Recognition of an aromatic and charged protein surface by a nanobody

A surface that mixes aromatic rings with charged groups poses a double problem: a binder has to cover the rings while leaving each nearby charge either a partner or access to water. The site considered here, on a gamma-butyrobetaine dioxygenase-like protein from Oscarella lobularis, is of this kind. Its helical part displays phenylalanine and tyrosines among aliphatic and basic side chains, and the adjoining loops add asparagine, arginine and acidic residues.

Target sequence: MTVQSTSDPSHLAYTSGTLTLHVDFPTIAYSPEFQIFHCIHQVSGSDAGSTWYCDGFAAAHHLKREYPKAFRILSEYKCYNRDVGTDYIAYDSICWHPILRLDRFGELEGIFLSNHMRGDRFSVKAKDELFHWYEAYYRFMRLLHDHERFLVRVKLQPGEIVVFDNLRVMHGRPEFELKNDEKRHIELIYCDTDSVYANARSLASAK

The binder is a nanobody (VHH) of 113 residues, which starts as: EVQLVESGGGVVQPGGSLRLSCVASRISYTLEFVAWYRQTPGNQRDWLATIAIDGITMYADSVKGRFTVSRDNAKNTVYLQMNSLRPEDTALYYCRDYLYDYWGQGTLVTVSS

Computed backbone of the complex, before any changes:
Amino acid sequence: MTVQSTSDPSHLAYTSGTLTLHVDFPTIAYSPEFQIFHCIHQVSGSDAGSTWYCDGFAAAHHLKREYPKAFRILSEYKCYNRDVGTDYIAYDSICWHPILRLDRFGELEGIFLSNHMRGDRFSVKAKDELFHWYEAYYRFMRLLHDHERFLVRVKLQPGEIVVFDNLRVMHGRPEFELKNDEKRHIELIYCDTDSVYANARSLASAK
Amino acid sequence: EVQLVESGGGVVQPGGSLRLSCVASRISYTLEFVAWYRQTPGNQRDWLATIAIDGITMYADSVKGRFTVSRDNAKNTVYLQMNSLRPEDTALYYCRDYLYDYWGQGTLVTVSS
Repeated sequence: MTVQSTSDPSHLAYTSGTLTLHVDFPTIAYSPEFQIFHCIHQVSGSDAGSTWYCDGFAAAHHLKREYPKAFRILSEYKCYNRDVGTDYIAYDSICWHPILRLDRFGELEGIFLSNHMRGDRFSVKAKDELFHWYEAYYRFMRLLHDHERFLVRVKLQPGEIVVFDNLRVMHGRPEFELKNDEKRHIELIYCDTDSVYANARSLASAK
Repeated sequence: EVQLVESGGGVVQPGGSLRLSCVASRISYTLEFVAWYRQTPGNQRDWLATIAIDGITMYADSVKGRFTVSRDNAKNTVYLQMNSLRPEDTALYYCRDYLYDYWGQGTLVTVSS
């Protein structure tokens, strides 16, 4: 059930470079949990136009087992996220999140990582702690991009749809070249998690 | 397809100084978490120093006090200032960016009289 829908601009020249694994909207306090990709147009070639996906919770649990100090650092320190744009309207969104948000029981609740929207400000200023944050951050980034463990590569074809949890499943894309004035067009839809759960409870109560 | 490019190597006498530079081969790639390493023939690369995008640094004990890593974010460049050079500092010097684990080809430093 769709609560909210958006579309992405089809300006492929802006998006042909590598986009590292990230979640959308780390710049707002209550990021959408459900994201839907709908492929409208795809570029030719076997590798061009692929999308990366990674179960960020699986990678984070691996981080916790092998590097528990790094996991703790990424869950305790908040960092600055900022997005400034003029796609349809001018906007300047700012929000502070830990990379790994835990619930009150210490279980993963969400991942708020976007290397292209991450700022350079933190909830702590001690130099040694900030250096350890950078060590933890880039250790996690490299784990996410480990092609043999956590990363799945999918080239969507026209008419195909992917639905995923935006706070758990990270997405990105390798660099690609545009040929013959081709356009890559992916429509994006975001669902409000409160509406999804409210409708699920209503349906479960019906006879 | 991004490579790092080191420069500033050369021949210097003991006690001298050199400044190495590290840039990315593509202007669009921002250096973020960068380390310097060195390698002598037949040995593994030794870590020397690391610098984060906000200027926080860490050094190996072997070079602490003699080498300084720094960066100029406006130029997207990381430097290694090497002072009080010794013959044992003769090596091929590399920079590494941790984001995608990119390396350079190295710049040779020779310390000899």

Residues are numbered sequentially along each chain, not by an antibody scheme. All structures and binding changes described here are computed predictions, not experimental observations.

In the starting model, the binder's Phe33 in CDR1 and several CDR2 residues cover a patch formed by target Phe131, Tyr134 and Tyr138. Binder Arg26, Glu32 and Asp101 form salt bridges with target Glu175, Arg118 and Arg142, respectively. Each variant is made from, and compared with, the best design so far, called the incumbent.

(1) Against the target, the Glu32→Asn variant is predicted to perform far worse than the incumbent. The CDR1 glutamate hydrogen-bonds to target Asn115 and Tyr138, lies against that tyrosine and pairs with Arg118. Asparagine is shorter and neutral, and may be unable to span these partners, but the variant cannot be placed reliably on the target, so its contacts are unknown. The starting design is retained.

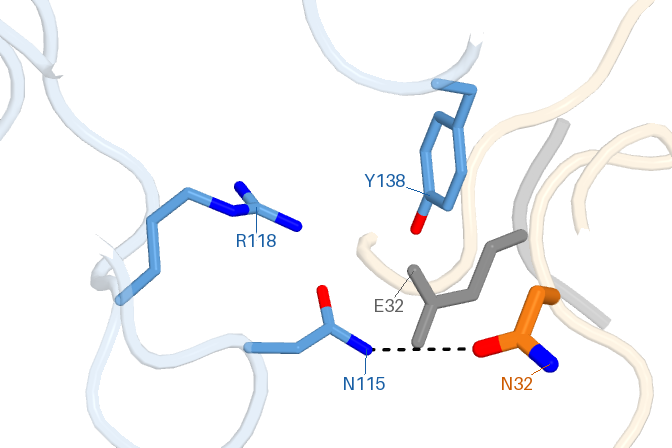
Glu32→Asn beside target Asn115, Arg118 and Tyr138, with the old side chain in gray, the new one in orange and target residues in blue. Each close-up shows one of several predicted models, with close polar atoms joined by dashes; a bond that most other predictions lack is treated as absent in the text.

(2) The Glu32→Leu variant is expected to engage the target far less strongly than the incumbent does. Again no dependable binding arrangement emerges. Leucine has roughly the bulk of glutamate but no polar group, which suggests that filling the space beside target Tyr138 cannot replace the carboxylate's interactions. Glu32 stays.

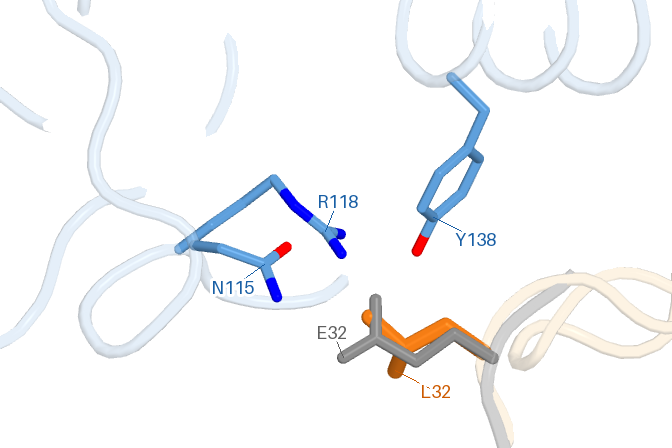
Glu32→Leu, laid onto the earlier design's pose, with target Asn115, Arg118 and Tyr138.

(3) When Glu32→His is combined with Ile53→Val in CDR2, predicted binding worsens. Histidine keeps the hydrogen bond to target Asn115 and the packing against Tyr138, but loses the hydrogen bond to Tyr138 and the salt bridge to Arg118, which pairs with binder Asp54 instead. Binder position 53 remains peripheral, grazing target Tyr134 before and Arg118 after. Binder Asp54 also leaves target Tyr134, and binder Ile56 leaves target Lys127 and Phe131. The cost cannot be assigned to either substitution alone, and neither is kept.

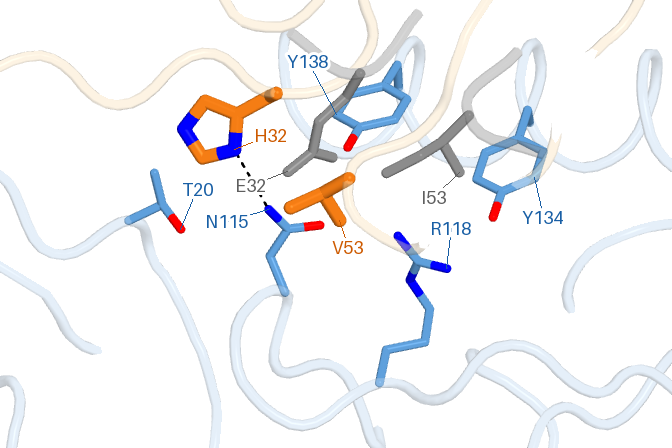
Glu32→His and Ile53→Val, with target Thr20, Asn115, Arg118, Tyr134 and Tyr138.

(4) The Phe33→Asn variant performs far worse than the incumbent in the model. The phenyl ring rests against target Phe131, Tyr134, Glu135 and Tyr138, whereas the variant's placement is too uncertain to describe. A small polar amide is presumably a poor cover for this largely aromatic surface, and the substitution is dropped.

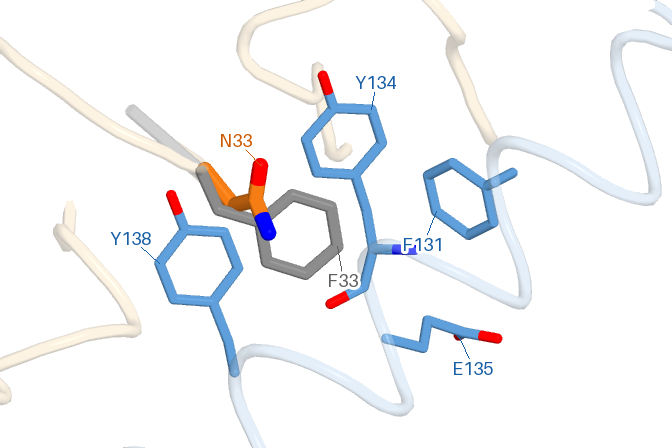
Phe33→Asn, laid onto the earlier design's pose, with target Phe131, Tyr134, Glu135 and Tyr138.

(5) The Asp54→Trp variant is computed to engage the target much less strongly than the incumbent. The CDR2 aspartate lies against target Tyr134; with tryptophan, no reliable complex is obtained. An indole can pack well on tyrosine, but here it may be too bulky, and it removes a negative charge near target Arg118. The starting design remains the incumbent.

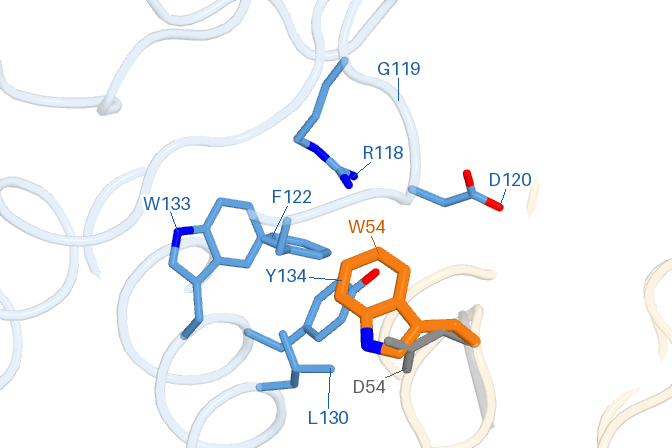
Asp54→Trp, laid onto the earlier design's pose, with target Arg118, Gly119, Asp120, Phe122, Leu130, Trp133 and Tyr134.

(6) With Phe33→Met, predicted binding improves. Methionine retains the contacts with target Phe131, Tyr134 and Tyr138 and gives up the one with Glu135. CDR2 adjusts as well: binder Asp54 moves from target Tyr134 to Asp120, the backbone of binder Thr57 gains a hydrogen bond to target Lys127, and binder Met58 reaches target Asp128. A flexible nonpolar chain plausibly covers the rings while letting the neighbouring loop settle more closely. This variant becomes the incumbent.

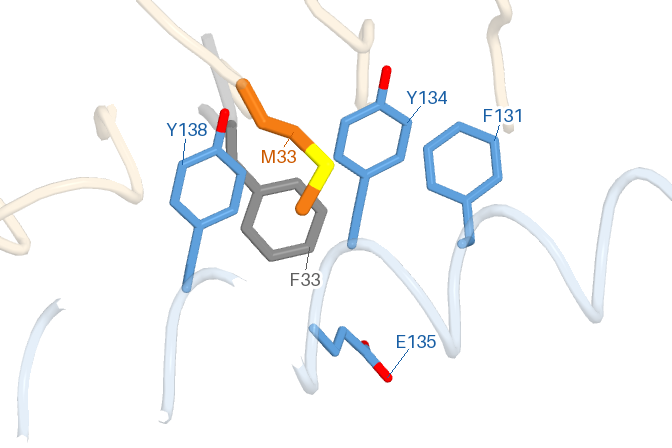
Phe33→Met, with target Phe131, Tyr134, Glu135 and Tyr138.

(7) Against the target, the Ala52→Val variant is predicted to perform worse than the incumbent. Either side chain at this CDR2 position rests on target Tyr134, so the contacts do not explain the difference. There may be too little room for the extra methyl groups. Alanine is retained.

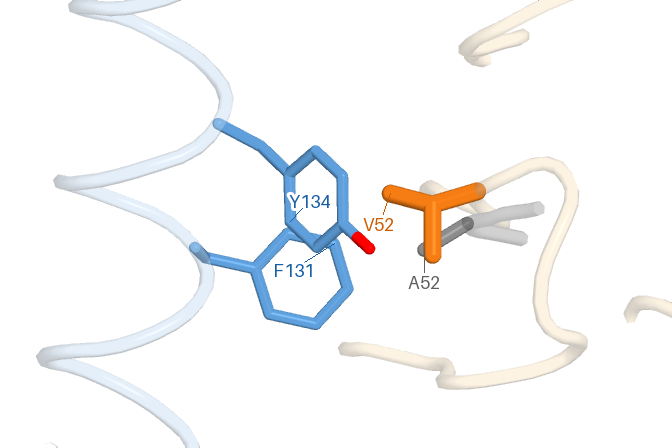
Ala52→Val, with target Phe131 and Tyr134.

(8) The Tyr100→Arg variant is expected to engage the target far less strongly than the incumbent. The CDR3 tyrosine lies against target His145, while arginine makes only glancing contact with target Arg142, His145 and His147. The binder shifts on the surface, and its Thr57 loses the backbone hydrogen bond to target Lys127. Lost ring packing and a new positive charge near target Arg142 may both contribute. Tyr100 stays.

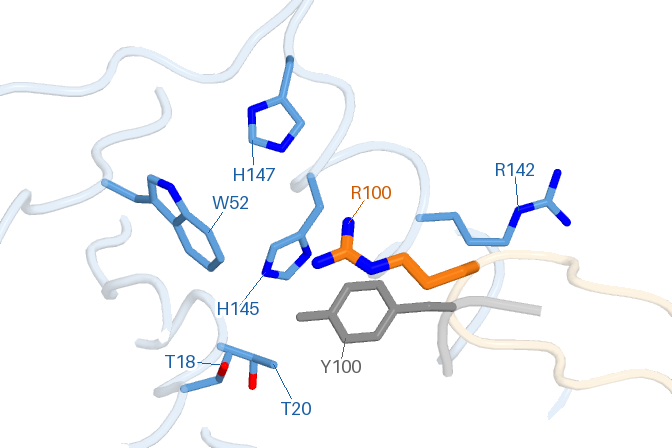
Tyr100→Arg, with target Thr18, Thr20, Trp52, Arg142, His145 and His147.

(9) With Glu32→Thr, modelled binding worsens. In the present incumbent the glutamate no longer pairs with target Arg118, but it still hydrogen-bonds to Asn115 and Tyr138. Threonine preserves only the packing on Tyr138, its hydroxyl probably lying too near the backbone to make those bonds. Glutamate thus appears useful even without the salt bridge, and it is kept.

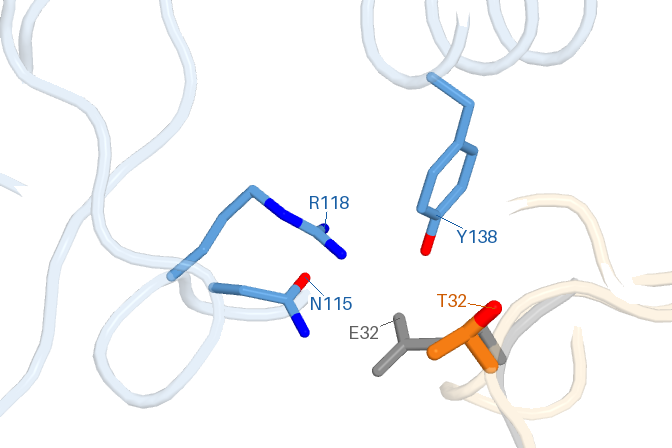
Glu32→Thr, with target Asn115, Arg118 and Tyr138.

(10) The variant carrying Ser28→Val in CDR1 and Thr57→Pro in CDR2 is predicted to perform far worse than the incumbent. Valine touches target Glu175 but cannot make serine's hydrogen bond to it. Proline preserves the backbone hydrogen bond to target Lys127, although the adjacent binder Met58 loses contact with target Asp128. A nonpolar group against a carboxylate, a constrained CDR2 backbone, or both could be responsible. Neither substitution is carried forward.

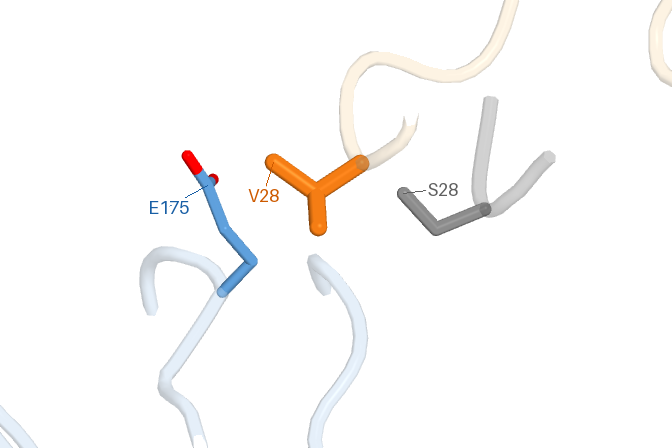
Ser28→Val, with target Glu175.

(11) The Ser28→His variant is computed to engage the target about as strongly as the incumbent. Histidine replaces the hydrogen bond to target Glu175 with a packing contact, so that bond appears dispensable. Its loss alone is therefore unlikely to explain the preceding result, though valine may carry a cost of its own. The incumbent keeps serine.

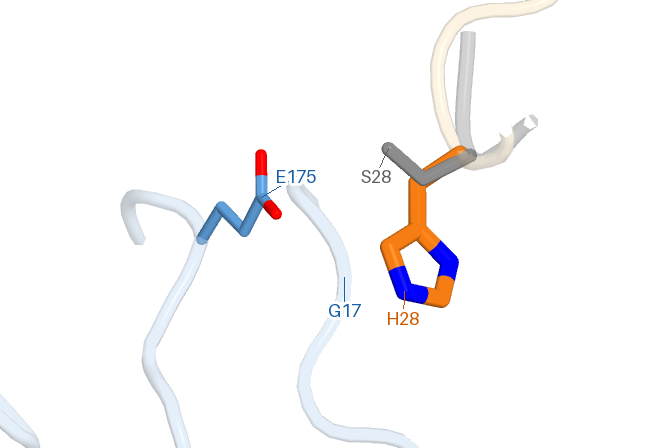
Ser28→His, with target Gly17 and Glu175.

(12) With Asp54→Glu, predicted binding improves. The aspartate touches target Asp120 and hydrogen-bonds to Tyr134. Glutamate keeps both interactions, adds packing against Tyr134 and forms a salt bridge with target Arg118, so one extra methylene seems to bring the same charge within reach of a partner. Elsewhere, binder Ser28 gains packing on target Glu175 and binder Met33 a backbone hydrogen bond to target Tyr138, while Met33 leaves target Phe131 and binder Leu99 leaves target Tyr138. Glu54 joins Met33 in the new incumbent.

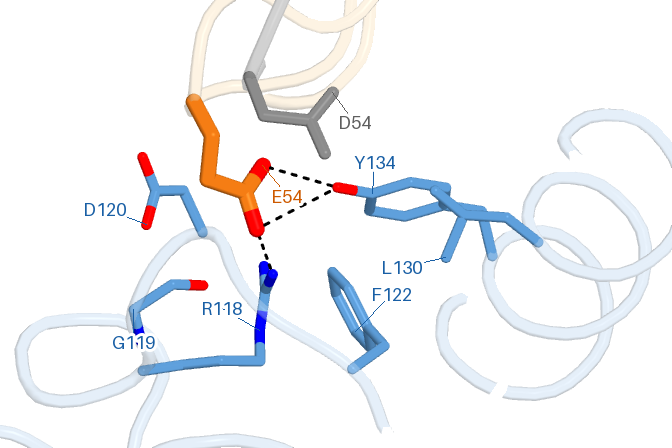
Asp54→Glu, with target Arg118, Gly119, Asp120, Phe122, Leu130 and Tyr134.

(13) The variant carrying Met58→Phe in CDR2 and Arg96→Tyr in CDR3 performs better than the incumbent in the model. Where methionine touches target Phe131, phenylalanine spreads across Lys127, Leu130, Phe131 and Tyr134. Binder Arg96 holds a positive charge close to target Arg142, and the neutral tyrosine only brushes that residue. In addition, the binder's framework Trp47 meets target Phe131, and its Leu99 regains target Tyr138. Broader packing and relief of repulsion are both plausible causes, but neither is tested separately. Both substitutions are carried forward.

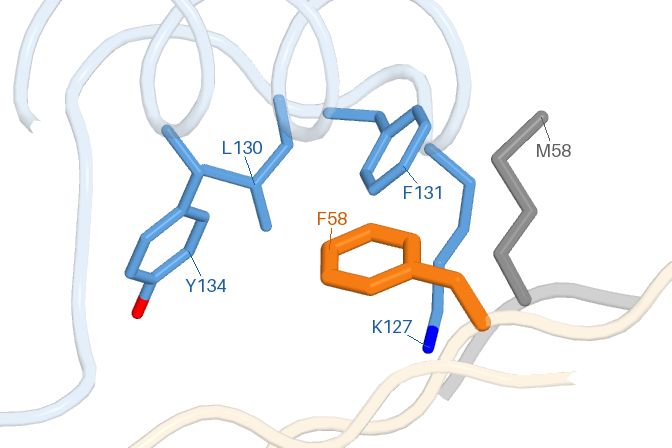
Met58→Phe, with target Lys127, Leu130, Phe131 and Tyr134.

(14) The Ala52→Leu variant is expected to engage the target less strongly than the incumbent. Leucine reaches target Leu130 as well as Tyr134, yet binder Ser28 and Trp47 lose their packing on target Glu175 and Phe131, and binder Met33 loses its backbone hydrogen bond to target Tyr138. Taken with the valine result, this suggests that extra bulk here disturbs the fit of the wider interface. Alanine stays.

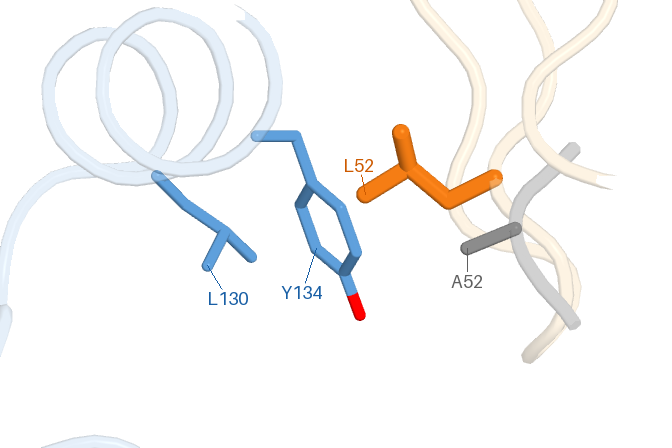
Ala52→Leu, with target Leu130 and Tyr134.

(15) With Ser28→Gly, predicted binding holds at about the incumbent's level. Serine's contacts with target Glu175 give way to a hydrogen bond between the backbones of the glycine and target Thr18, while binder Met33 loses its backbone bond to target Tyr138. The gain may roughly offset the losses. The incumbent is unchanged.

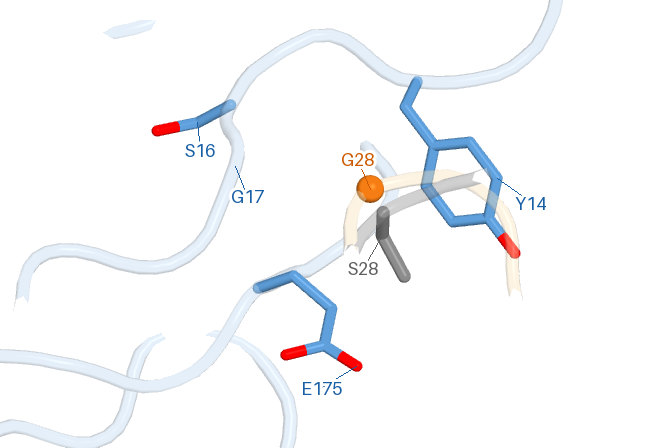
Ser28→Gly, with target Tyr14, Ser16, Gly17 and Glu175.

(16) Against the target, the Thr57→Arg variant is predicted to perform roughly on par with the incumbent. Both residues hydrogen-bond to target Lys127 through the backbone, which probably explains why a longer, charged side chain makes little difference. Threonine is retained.

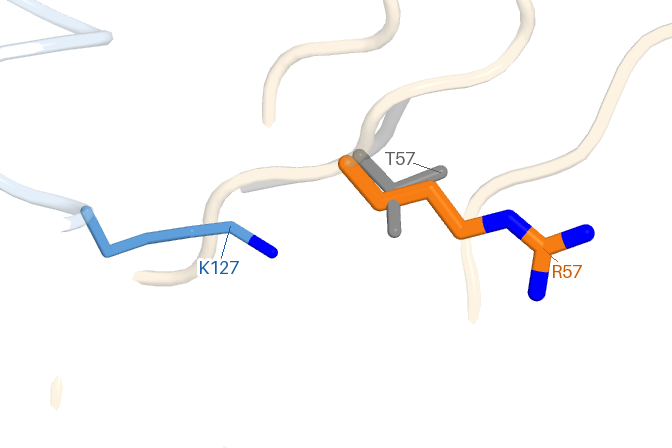
Thr57→Arg, with target Lys127.

The best design overall is variant 13, which carries Phe33→Met, Asp54→Glu, Met58→Phe and Arg96→Tyr. It is predicted to bind far better than the starting nanobody, and its interface is modelled with confidence.

Final sequence: EVQLVESGGGVVQPGGSLRLSCVASRISYTLEMVAWYRQTPGNQRDWLATIAIEGITFYADSVKGRFTVSRDNAKNTVYLQMNSLRPEDTALYYCYDYLYDYWGQGTLVTVSS

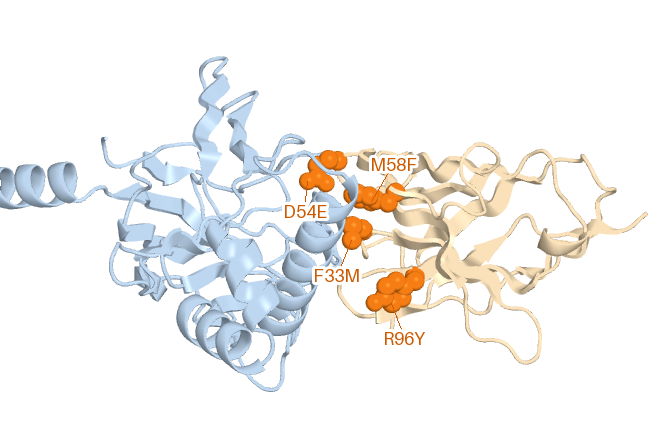
The whole final complex, with the target in pale blue, the binder in pale orange and the side chains that differ from the start as orange spheres.

For this target, the predictions favor a closely fitted nonpolar cover over helical Leu130, Phe131, Tyr134 and Tyr138. The binder supplies it with a flexible methionine at 33, a small alanine at 52 and a phenylalanine at 58, supported by Trp47, Thr50 and Ile56. Beside this patch they favor long acidic side chains: binder Glu32 for hydrogen bonds to target Asn115 and Tyr138, and binder Glu54 for target Arg118 and Tyr134.

In CDR3, the favored design sets Tyr100 against target His145, Leu99 against target Met141 and Asp101 opposite target Arg142. It also has a neutral residue at binder position 96, although that change is assessed only together with Phe58. Binder Arg26 pairs with target Glu175 in CDR1, where position 28 tolerates histidine or glycine; position 57 in CDR2 likewise tolerates arginine.

The predictions argue against replacing binder Glu32, and against a small polar residue at 33, added bulk at 52, tryptophan at 54, arginine at 100, and the combination of valine at 28 with proline at 57.